# Shaping an antibody Fv against the ribonuclease P protein

The target was the protein component of bacterial ribonuclease P, the enzyme that trims the 5′ ends of precursor tRNAs. The antibody's site spanned strand edges, adjoining loops and the C-terminal tip. All structures and binding effects described here were computed, not measured.

Target sequence: MDNDLYLKISSSTKQTFNHANKLIQKNLRVLYMDNGLSHSRIAIQISKKAVKLAVTRNRIRRTIRESFRSILTELPPYDMLVLITSKISSEKHEISDILMQEWILSIKSLQQYQS

Starting Fv: VH: EVQLQQSGAELVKPGASVKLSCTASGFTLTDYWMHWVKQRPEQGLEWIGRITVATGKTKYDPKFQGKATITADTSSNTAYLQLSSLTSEDTAVYYCARGNSLQYWGQGTTLTVSS VL: DIVLTQSQKFMSTSVGDRVSVTCKASQNIQNNLAWYQQKPGQSPKALIYSAVTRQSGVPDRFTGSGSGTDFTLTISNVQSEDLAEYFCQQSLSAIRTFGGGTKLEIK

Modelled complex:
Amino acid sequence: MDNDLYLKISSSTKQTFNHANKLIQKNLRVLYMDNGLSHSRIAIQISKKAVKLAVTRNRIRRTIRESFRSILTELPPYDMLVLITSKISSEKHEISDILMQEWILSIKSLQQYQS
Amino acid sequence: EVQLQQSGAELVKPGASVKLSCTASGFTLTDYWMHWVKQRPEQGLEWIGRITVATGKTKYDPKFQGKATITADTSSNTAYLQLSSLTSEDTAVYYCARGNSLQYWGQGTTLTVSS
Amino acid sequence: DIVLTQSQKFMSTSVGDRVSVTCKASQNIQNNLAWYQQKPGQSPKALIYSAVTRQSGVPDRFTGSGSGTDFTLTISNVQSEDLAEYFCQQSLSAIRTFGGGTKLEIK
């Protein structure tokens, strides 16, 4: 079950996404491409430069994954790579909320393309 | 093996309605999006609409709003295209296709509208 | 409406040649483009989706390239069975549109 929904991040996975479509926010990017399968899959890359604490990075991953599961039937089957890799200039206590808001905006944009 | 078997040729009078079928084998319709496409020699390929089979939600090109109704029957693994108030402009070959990028196509159904 | 223009309506080539079919979008569609082959009397067959991803079972000699507004389908080592019409299609919008097609003749 979980292996079917989550992509493993590797150099070969990143090379696949070189030609992907992009949804670009200030601090977050979503790369996506039609995978030709029956369901979407997701990978999330969060650098220490962007989010210092591992516990915070893991919470962001979990929340994005839960959001992704809730929308699976509303989107075409995409392979998705979420990149949070650049230094974030906002206050530390705001970073998690900013990233979640940017993720939600990205998903809304993607849903609007399909509506 | 993925196959989409479409119903046979139809000869109908103006003003009538017709319902074309597209039966899937080698996969379960509820796992995919199903599209319908119209082809005429002078107008090329025209996308009619799609159904998200899992949810029953449809989207149509505005040109076909009110003309076309797309449905699916999960128990028979069959998608349908109903065309109403037929005119000579509806004479065409109609294709069903599976997937967000229309990766698999049926063989087509020829519809002739003649008085 | 997102308009896809295939400026080459007809092309002629020979077996073994390399030929390129082009498709231009009226706006940035990133990589949301597919290519289809339709042989005479047959239904369309998907060749490429996501601009560059080859559909299963499609020979290596078919390659897709480009992004944004300018896209190319390249057929290397053209074979006699490649006699067909080639269409592009965009999937950026829920409302899909197709190019006008390019008929490839083999001499």

Numbering runs sequentially along each chain, not by an antibody scheme. Binder residues are marked HC (heavy chain) or LC (light chain), and unmarked residues are the target's.

Initially, HC CDR3 hydrogen-bonded to Asp34, HC Trp33 lay against Leu75, Pro76 and Gln114, LC CDR1 followed His19 through Lys22, and LC CDR3 met Tyr113 and Gln114. Each round modified the current lead and was compared with it.

## The proline loop and the His19 edge

Round 1 combined HC W33V, HC N100M and LC V52Q, and was predicted to be severely damaging. No reliable pose emerged. Valine offered much less surface than the tryptophan covering Leu75 and Pro76, methionine could not reproduce HC Asn100's hydrogen bond to Asp34, and glutamine made the His19 contact polar. Any of these could have contributed.

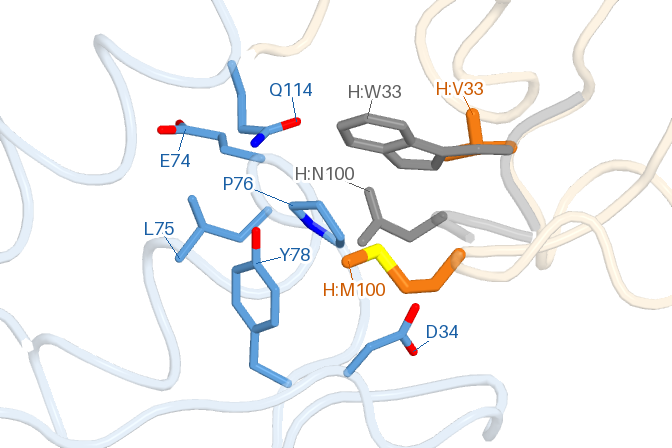
HC N100M and W33V overlaid on the earlier pose near Asp34, Leu75, Pro76 and Gln114, with old side chains gray, new ones orange and target residues blue. These views use one predicted model apiece and draw its polar contacts as dashes; the text follows the consensus of the predictions, so the two can differ.

With HC K59T and LC V52P, round 2 was expected to be a weaker binder. HC position 59 traded a glancing touch on Ser115 for one on Gln114, the proline still rested on His19, and HC Arg50 gained a bond to Gln114. These contacts did not explain the decline.

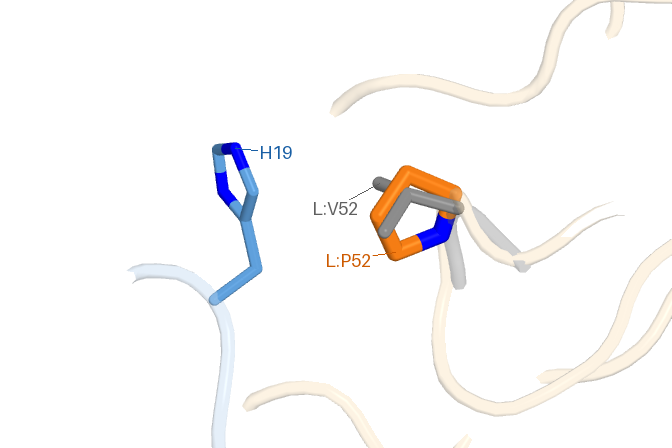
LC V52P beside His19.

## Around Asp34

Round 3 introduced HC S101R and LC S93L, together predicted to be advantageous. HC Ser101 had hydrogen-bonded to Asp34; arginine formed a salt bridge with it, bonded to the Asp34 and Asn35 backbones and extended along Gly36. The leucine turned a faint contact with Tyr113 into real packing. Charge pairing and nonpolar cover both plausibly helped, despite HC Gln103 losing its Asp34 bond. This became the current lead.

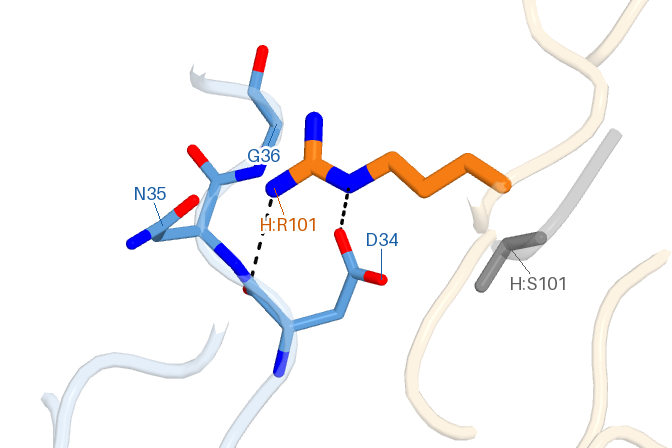
HC S101R with Asp34, Asn35 and Gly36.

LC Y49D, alone in round 4, was expected to reduce affinity sharply. This framework tyrosine had only grazed Asp34, and aspartate made no lasting contact. HC Arg101's bond to Asn35 and LC Gln30's bond to Lys22 also disappeared. A negative charge so near Asp34 probably repelled it or competed for HC Arg101.

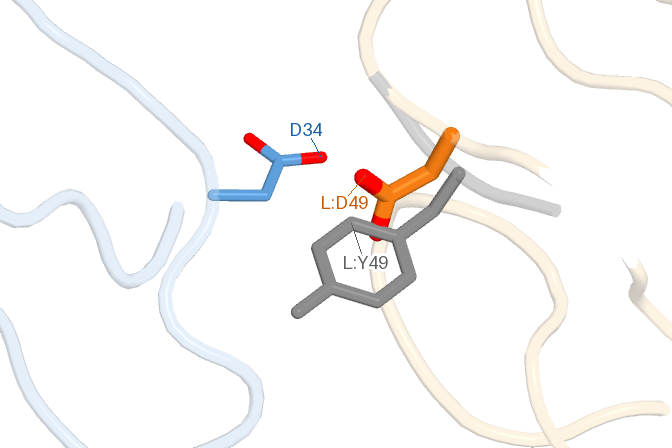
LC Y49D near Asp34.

Round 5 tried HC D31R, HC R101S and LC N31K, which were predicted to be tolerated, leaving binding about level and the current lead in place. The salt bridge went, but serine and HC Gln103 again bonded to Asp34. HC Arg31 gained a bond to Ser38, while LC Lys31 packed on His19 instead of bonding to its backbone. Neutral donors could apparently serve Asp34 too, at least in this combination.

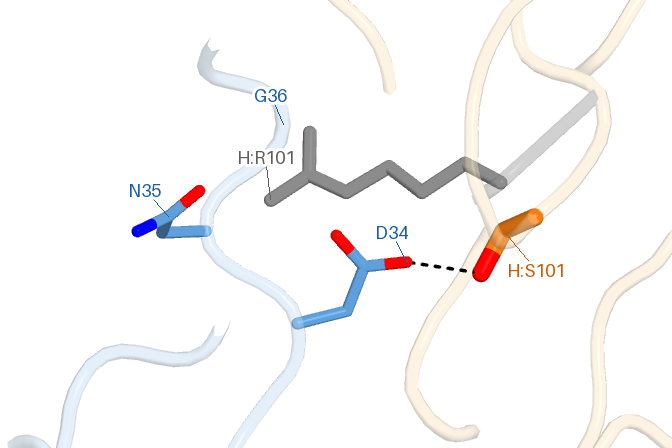
HC R101S alongside Asp34, Asn35 and Gly36.

HC Y32V, HC K59L and LC N32H made round 6 far less likely to bind, by the model. The complex could not be placed with confidence. The original side chains had packed on Ser38, bonded to the Ser115 backbone and bonded to Asn21, respectively, so three separate regions were disturbed at once.

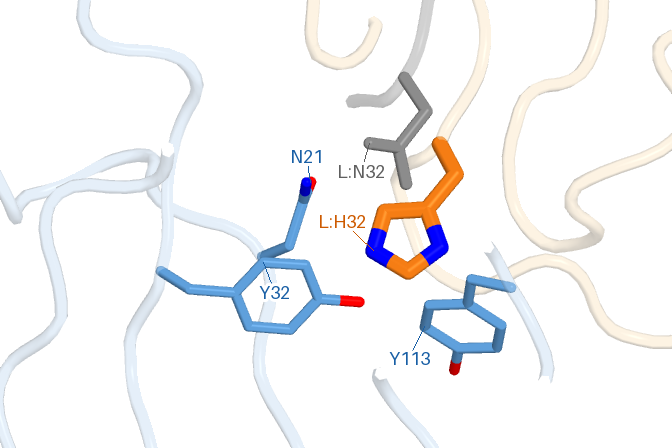
LC N32H among target Asn21, Tyr32 and Tyr113.

In round 7, HC T55S, HC N100A and LC V52T were predicted to bind worse. Alanine kept the Pro76 contact but lost HC Asn100's hold on Asp34 and Pro77, and LC Thr52 no longer sat steadily on His19. A new bond from HC Ser55 to Glu74 evidently did not compensate.

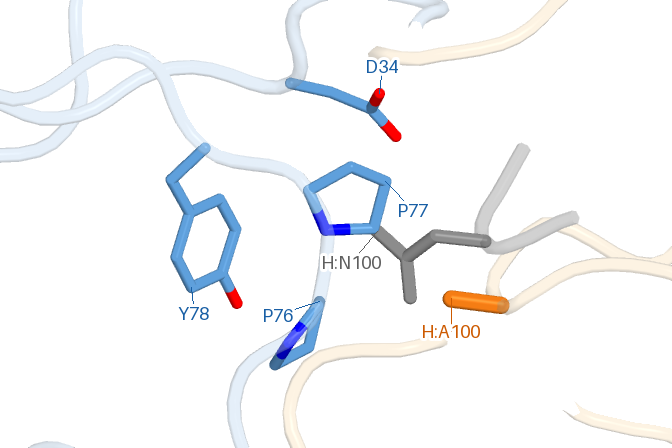
HC N100A with Asp34, Pro76, Pro77 and Tyr78.

Round 8 paired HC K59N with HC R101Y and was expected to be a much weaker binder. Asparagine fell short of the Ser115 backbone bond, and tyrosine merely leaned on Asp34. Both serine and arginine had hydrogen-bonded to that aspartate, suggesting that bulk was a poor substitute.

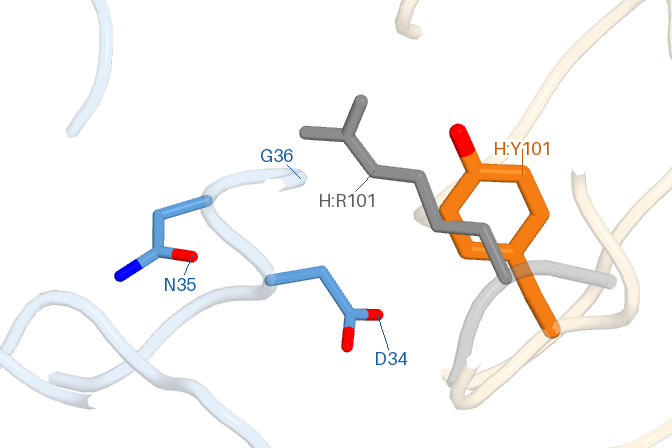
HC R101Y next to Asp34, Asn35 and Gly36.

## The Asn21 strand and the C-terminal helix

LC Q30Y and LC L93K, in round 9, were predicted to be strongly damaging. Glutamine had packed on Asn21 and bonded to the Lys22 backbone, whereas tyrosine only skimmed Asn21 and Tyr113. Lysine still lay on Tyr113 but brought a charge to that aromatic surface. The lost backbone bond was a plausible cause, though it was not isolated.

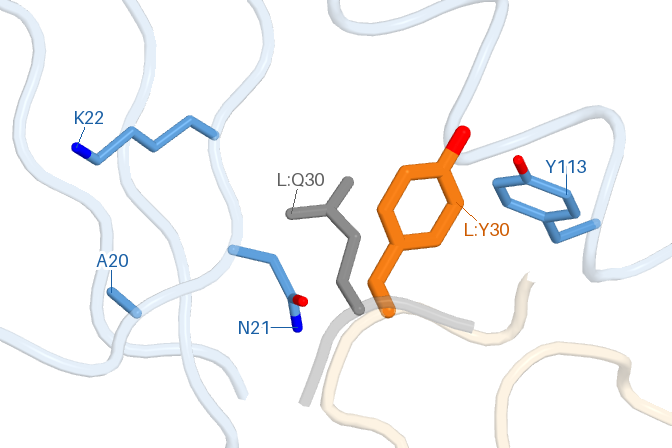
LC Q30Y near Ala20, Asn21, Lys22 and Tyr113.

Round 10, with HC N100W and LC L92Y, was predicted to bind far worse. It yielded no trustworthy pose. Tryptophan may have overfilled the space between Asp34, Pro76 and Pro77, while tyrosine also enlarged a side chain already against Tyr113.

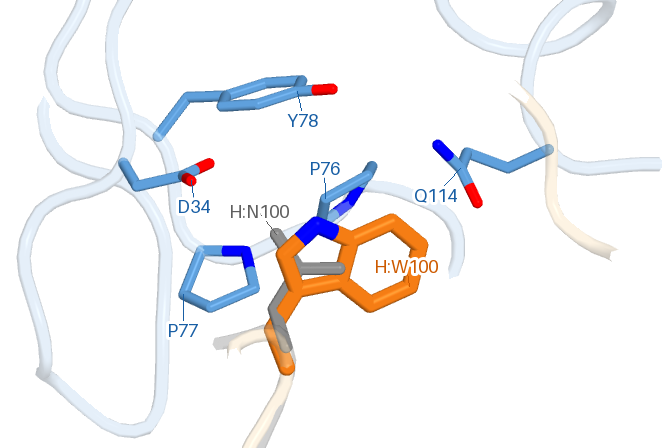
HC N100W amid Asp34, Pro76, Pro77 and Gln114.

For round 11, HC R50Y, LC S50G and LC L93P were expected to reduce affinity greatly. Proline reached Tyr78 and Leu110 as well as Tyr113, and LC position 50 stayed marginal. However, HC position 50 lost its Gln114 bond, and both the Asp34 salt bridge and HC Lys59's Ser115 bond vanished. Broader packing seemingly could not repay those polar losses.

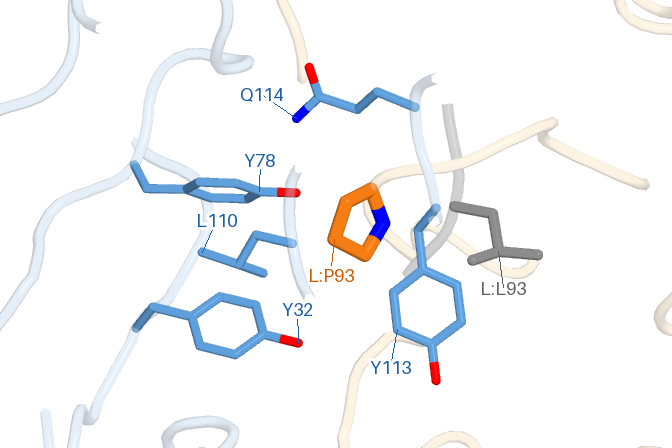
LC L93P near Tyr78, Leu110 and Tyr113, with the old binder overlaid on the new pose.

Round 12 made one replacement, LC N31I, which was expected to enhance affinity. Asparagine had bonded to the His19 backbone. Isoleucine instead packed across His19, Ala20 and Asn21, while keeping the main-chain bond to Asn21. Covering this stretch with a nonpolar side chain was apparently worth more than one hydrogen bond, and the variant became the current lead.

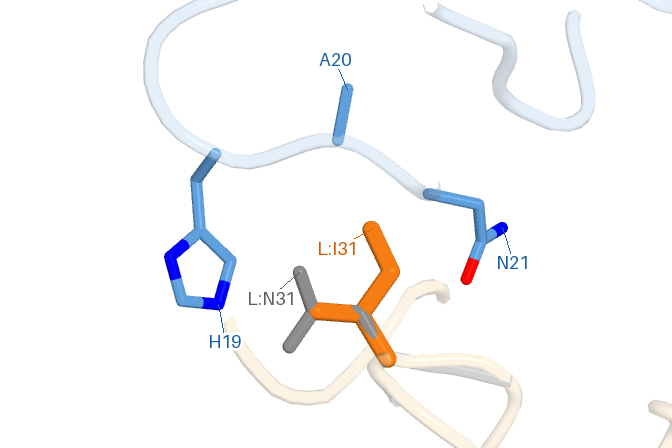
LC N31I against His19, Ala20 and Asn21.

## Across both chains, from Ser38 to the Thr73 helix

HC Y32H, HC N100S and LC N32R left round 13 much less likely to bind, by the model. No dependable arrangement was found. The replacements shrank the ring on Ser38, shortened a donor to Asp34 and put a long, charged side chain where asparagine had bonded to Asn21. Their individual effects could not be separated.

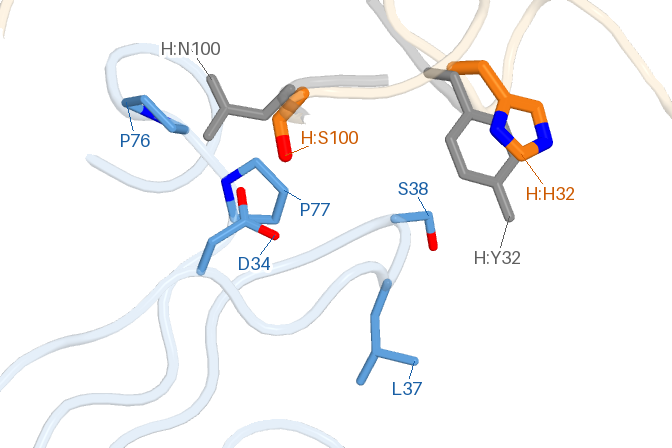
HC N100S and Y32H superposed on the earlier pose, with Asp34, Leu37, Ser38 and Pro76.

Round 14 brought LC Q30T and LC S50L, predicted to be highly damaging. Again the pose was uncertain. Threonine was probably too short for glutamine's bond to the Lys22 backbone, and leucine may have crowded a spot where serine had just brushed His19 and Asp34.

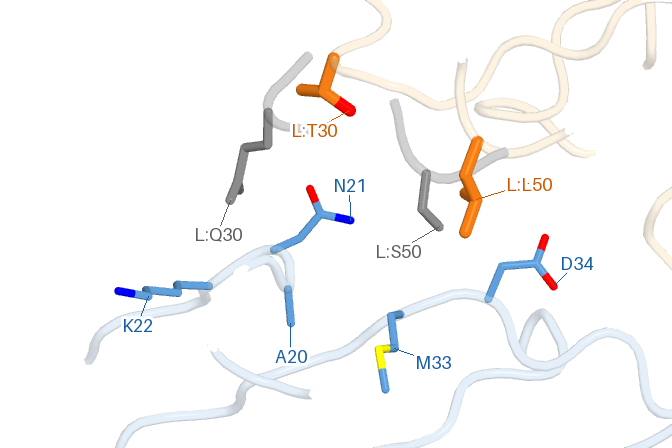
LC Q30T and S50L near Asn21, Lys22, Met33 and Asp34.

Combining LC I29P, L92Y and L93I in round 15 gave what was expected to be a far weaker binder. Proline remained peripheral to Asn21, and LC Tyr92 kept the Tyr113 contact while adding a main-chain bond to Gln114. But isoleucine largely lost leucine's packing on Tyr113, and HC Arg101 lost its bonds to the target backbone, hinting at a shifted fit.

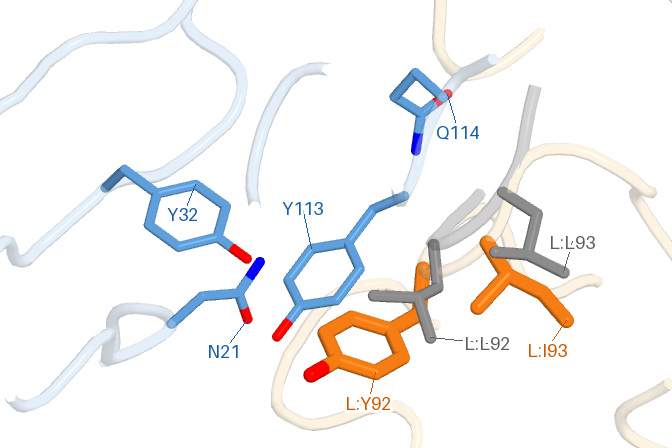
LC L92Y and L93I with target Asn21, Tyr32, Tyr113 and Gln114.

Round 16 used HC D31G, HC Y32L and LC I31T, and was predicted to bind much worse. The HC positions kept similar contacts with Ser38, while threonine exchanged isoleucine's packing for hydrogen bonds to His19 and Asn21. That fitted a preference for nonpolar cover here, although HC Trp33 also left Leu75 and HC Arg101 lost its backbone partners.

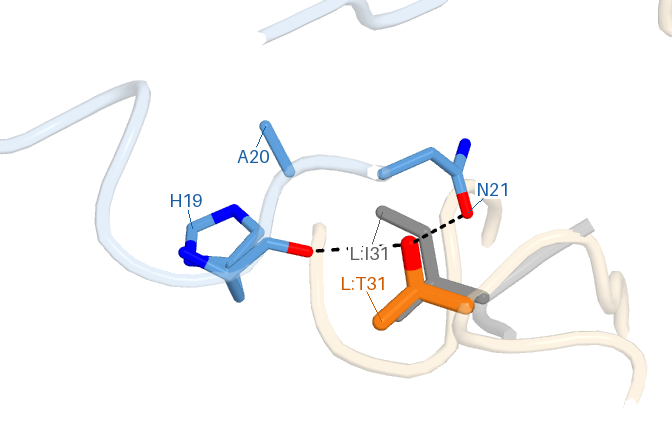
LC I31T beside His19, Ala20 and Asn21.

In round 17, HC T52N, HC T55A and LC Y49Q were predicted to be advantageous. Both threonines had scarcely reached Thr73; asparagine now bonded to its backbone, while alanine and glutamine made no persistent contact. The new bond may have driven the gain, which came despite losing HC Arg101's bond to Asn35. Glutamine's acceptability also suggested that charge, more than loss of the ring, had been the trouble with LC Y49D. All three replacements were kept.

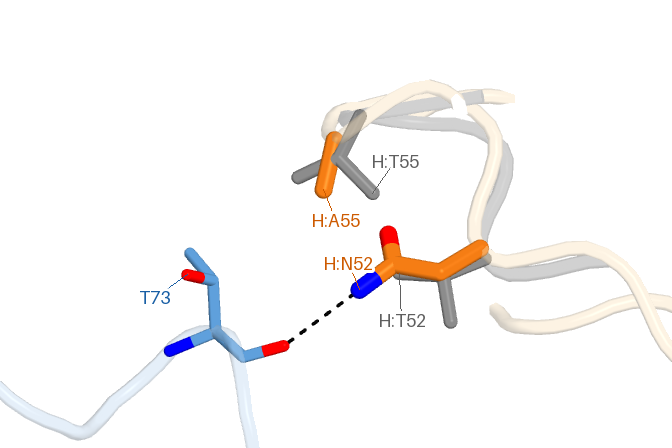
HC T52N and T55A near Thr73.

## What the site favored

The round 17 design was the best overall, carrying HC T52N, T55A and S101R with LC N31I, Y49Q and S93L. It had a confidently modelled interface and was predicted to bind far better than the start.

Final Fv: VH: EVQLQQSGAELVKPGASVKLSCTASGFTLTDYWMHWVKQRPEQGLEWIGRINVAAGKTKYDPKFQGKATITADTSSNTAYLQLSSLTSEDTAVYYCARGNRLQYWGQGTTLTVSS VL: DIVLTQSQKFMSTSVGDRVSVTCKASQNIQINLAWYQQKPGQSPKALIQSAVTRQSGVPDRFTGSGSGTDFTLTISNVQSEDLAEYFCQQSLLAIRTFGGGTKLEIK

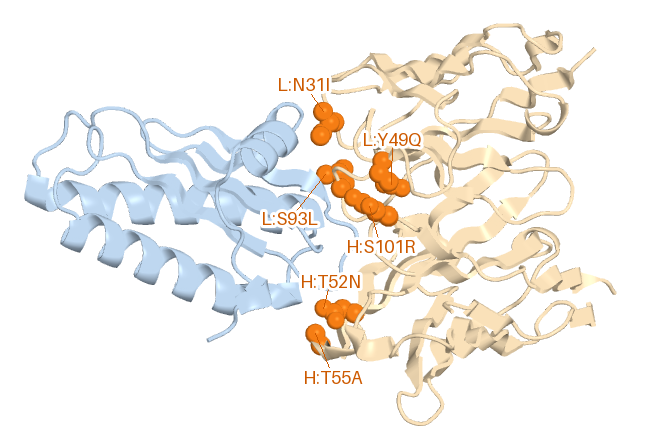
The final complex, target pale blue and binder pale orange, with side chains differing from the start as orange spheres.

The predictions favored hydrogen-bond donors around Asp34: a compact asparagine at HC 100 and arginine at HC 101, where serine was workable in one combination. They favored nonpolar packing from LC Ile31 on His19 through Asn21, LC Leu92 and Leu93 on Tyr113, and HC Trp33 on Leu75 and Pro76, with HC Tyr32 covering Ser38. Polar side chains of suitable reach completed the interface: LC Gln30 to Lys22, LC Asn32 to Asn21, HC Arg50 to Gln114, HC Asn52 to Thr73 and HC Lys59 to Ser115.

Only LC Ile31's predicted benefit was isolated, and the clearest warning was against negative charge at LC 49, near Asp34. More tentatively, the predictions argued against large aromatics at HC 100 and 101, and against replacing LC Gln30 or LC Asn32.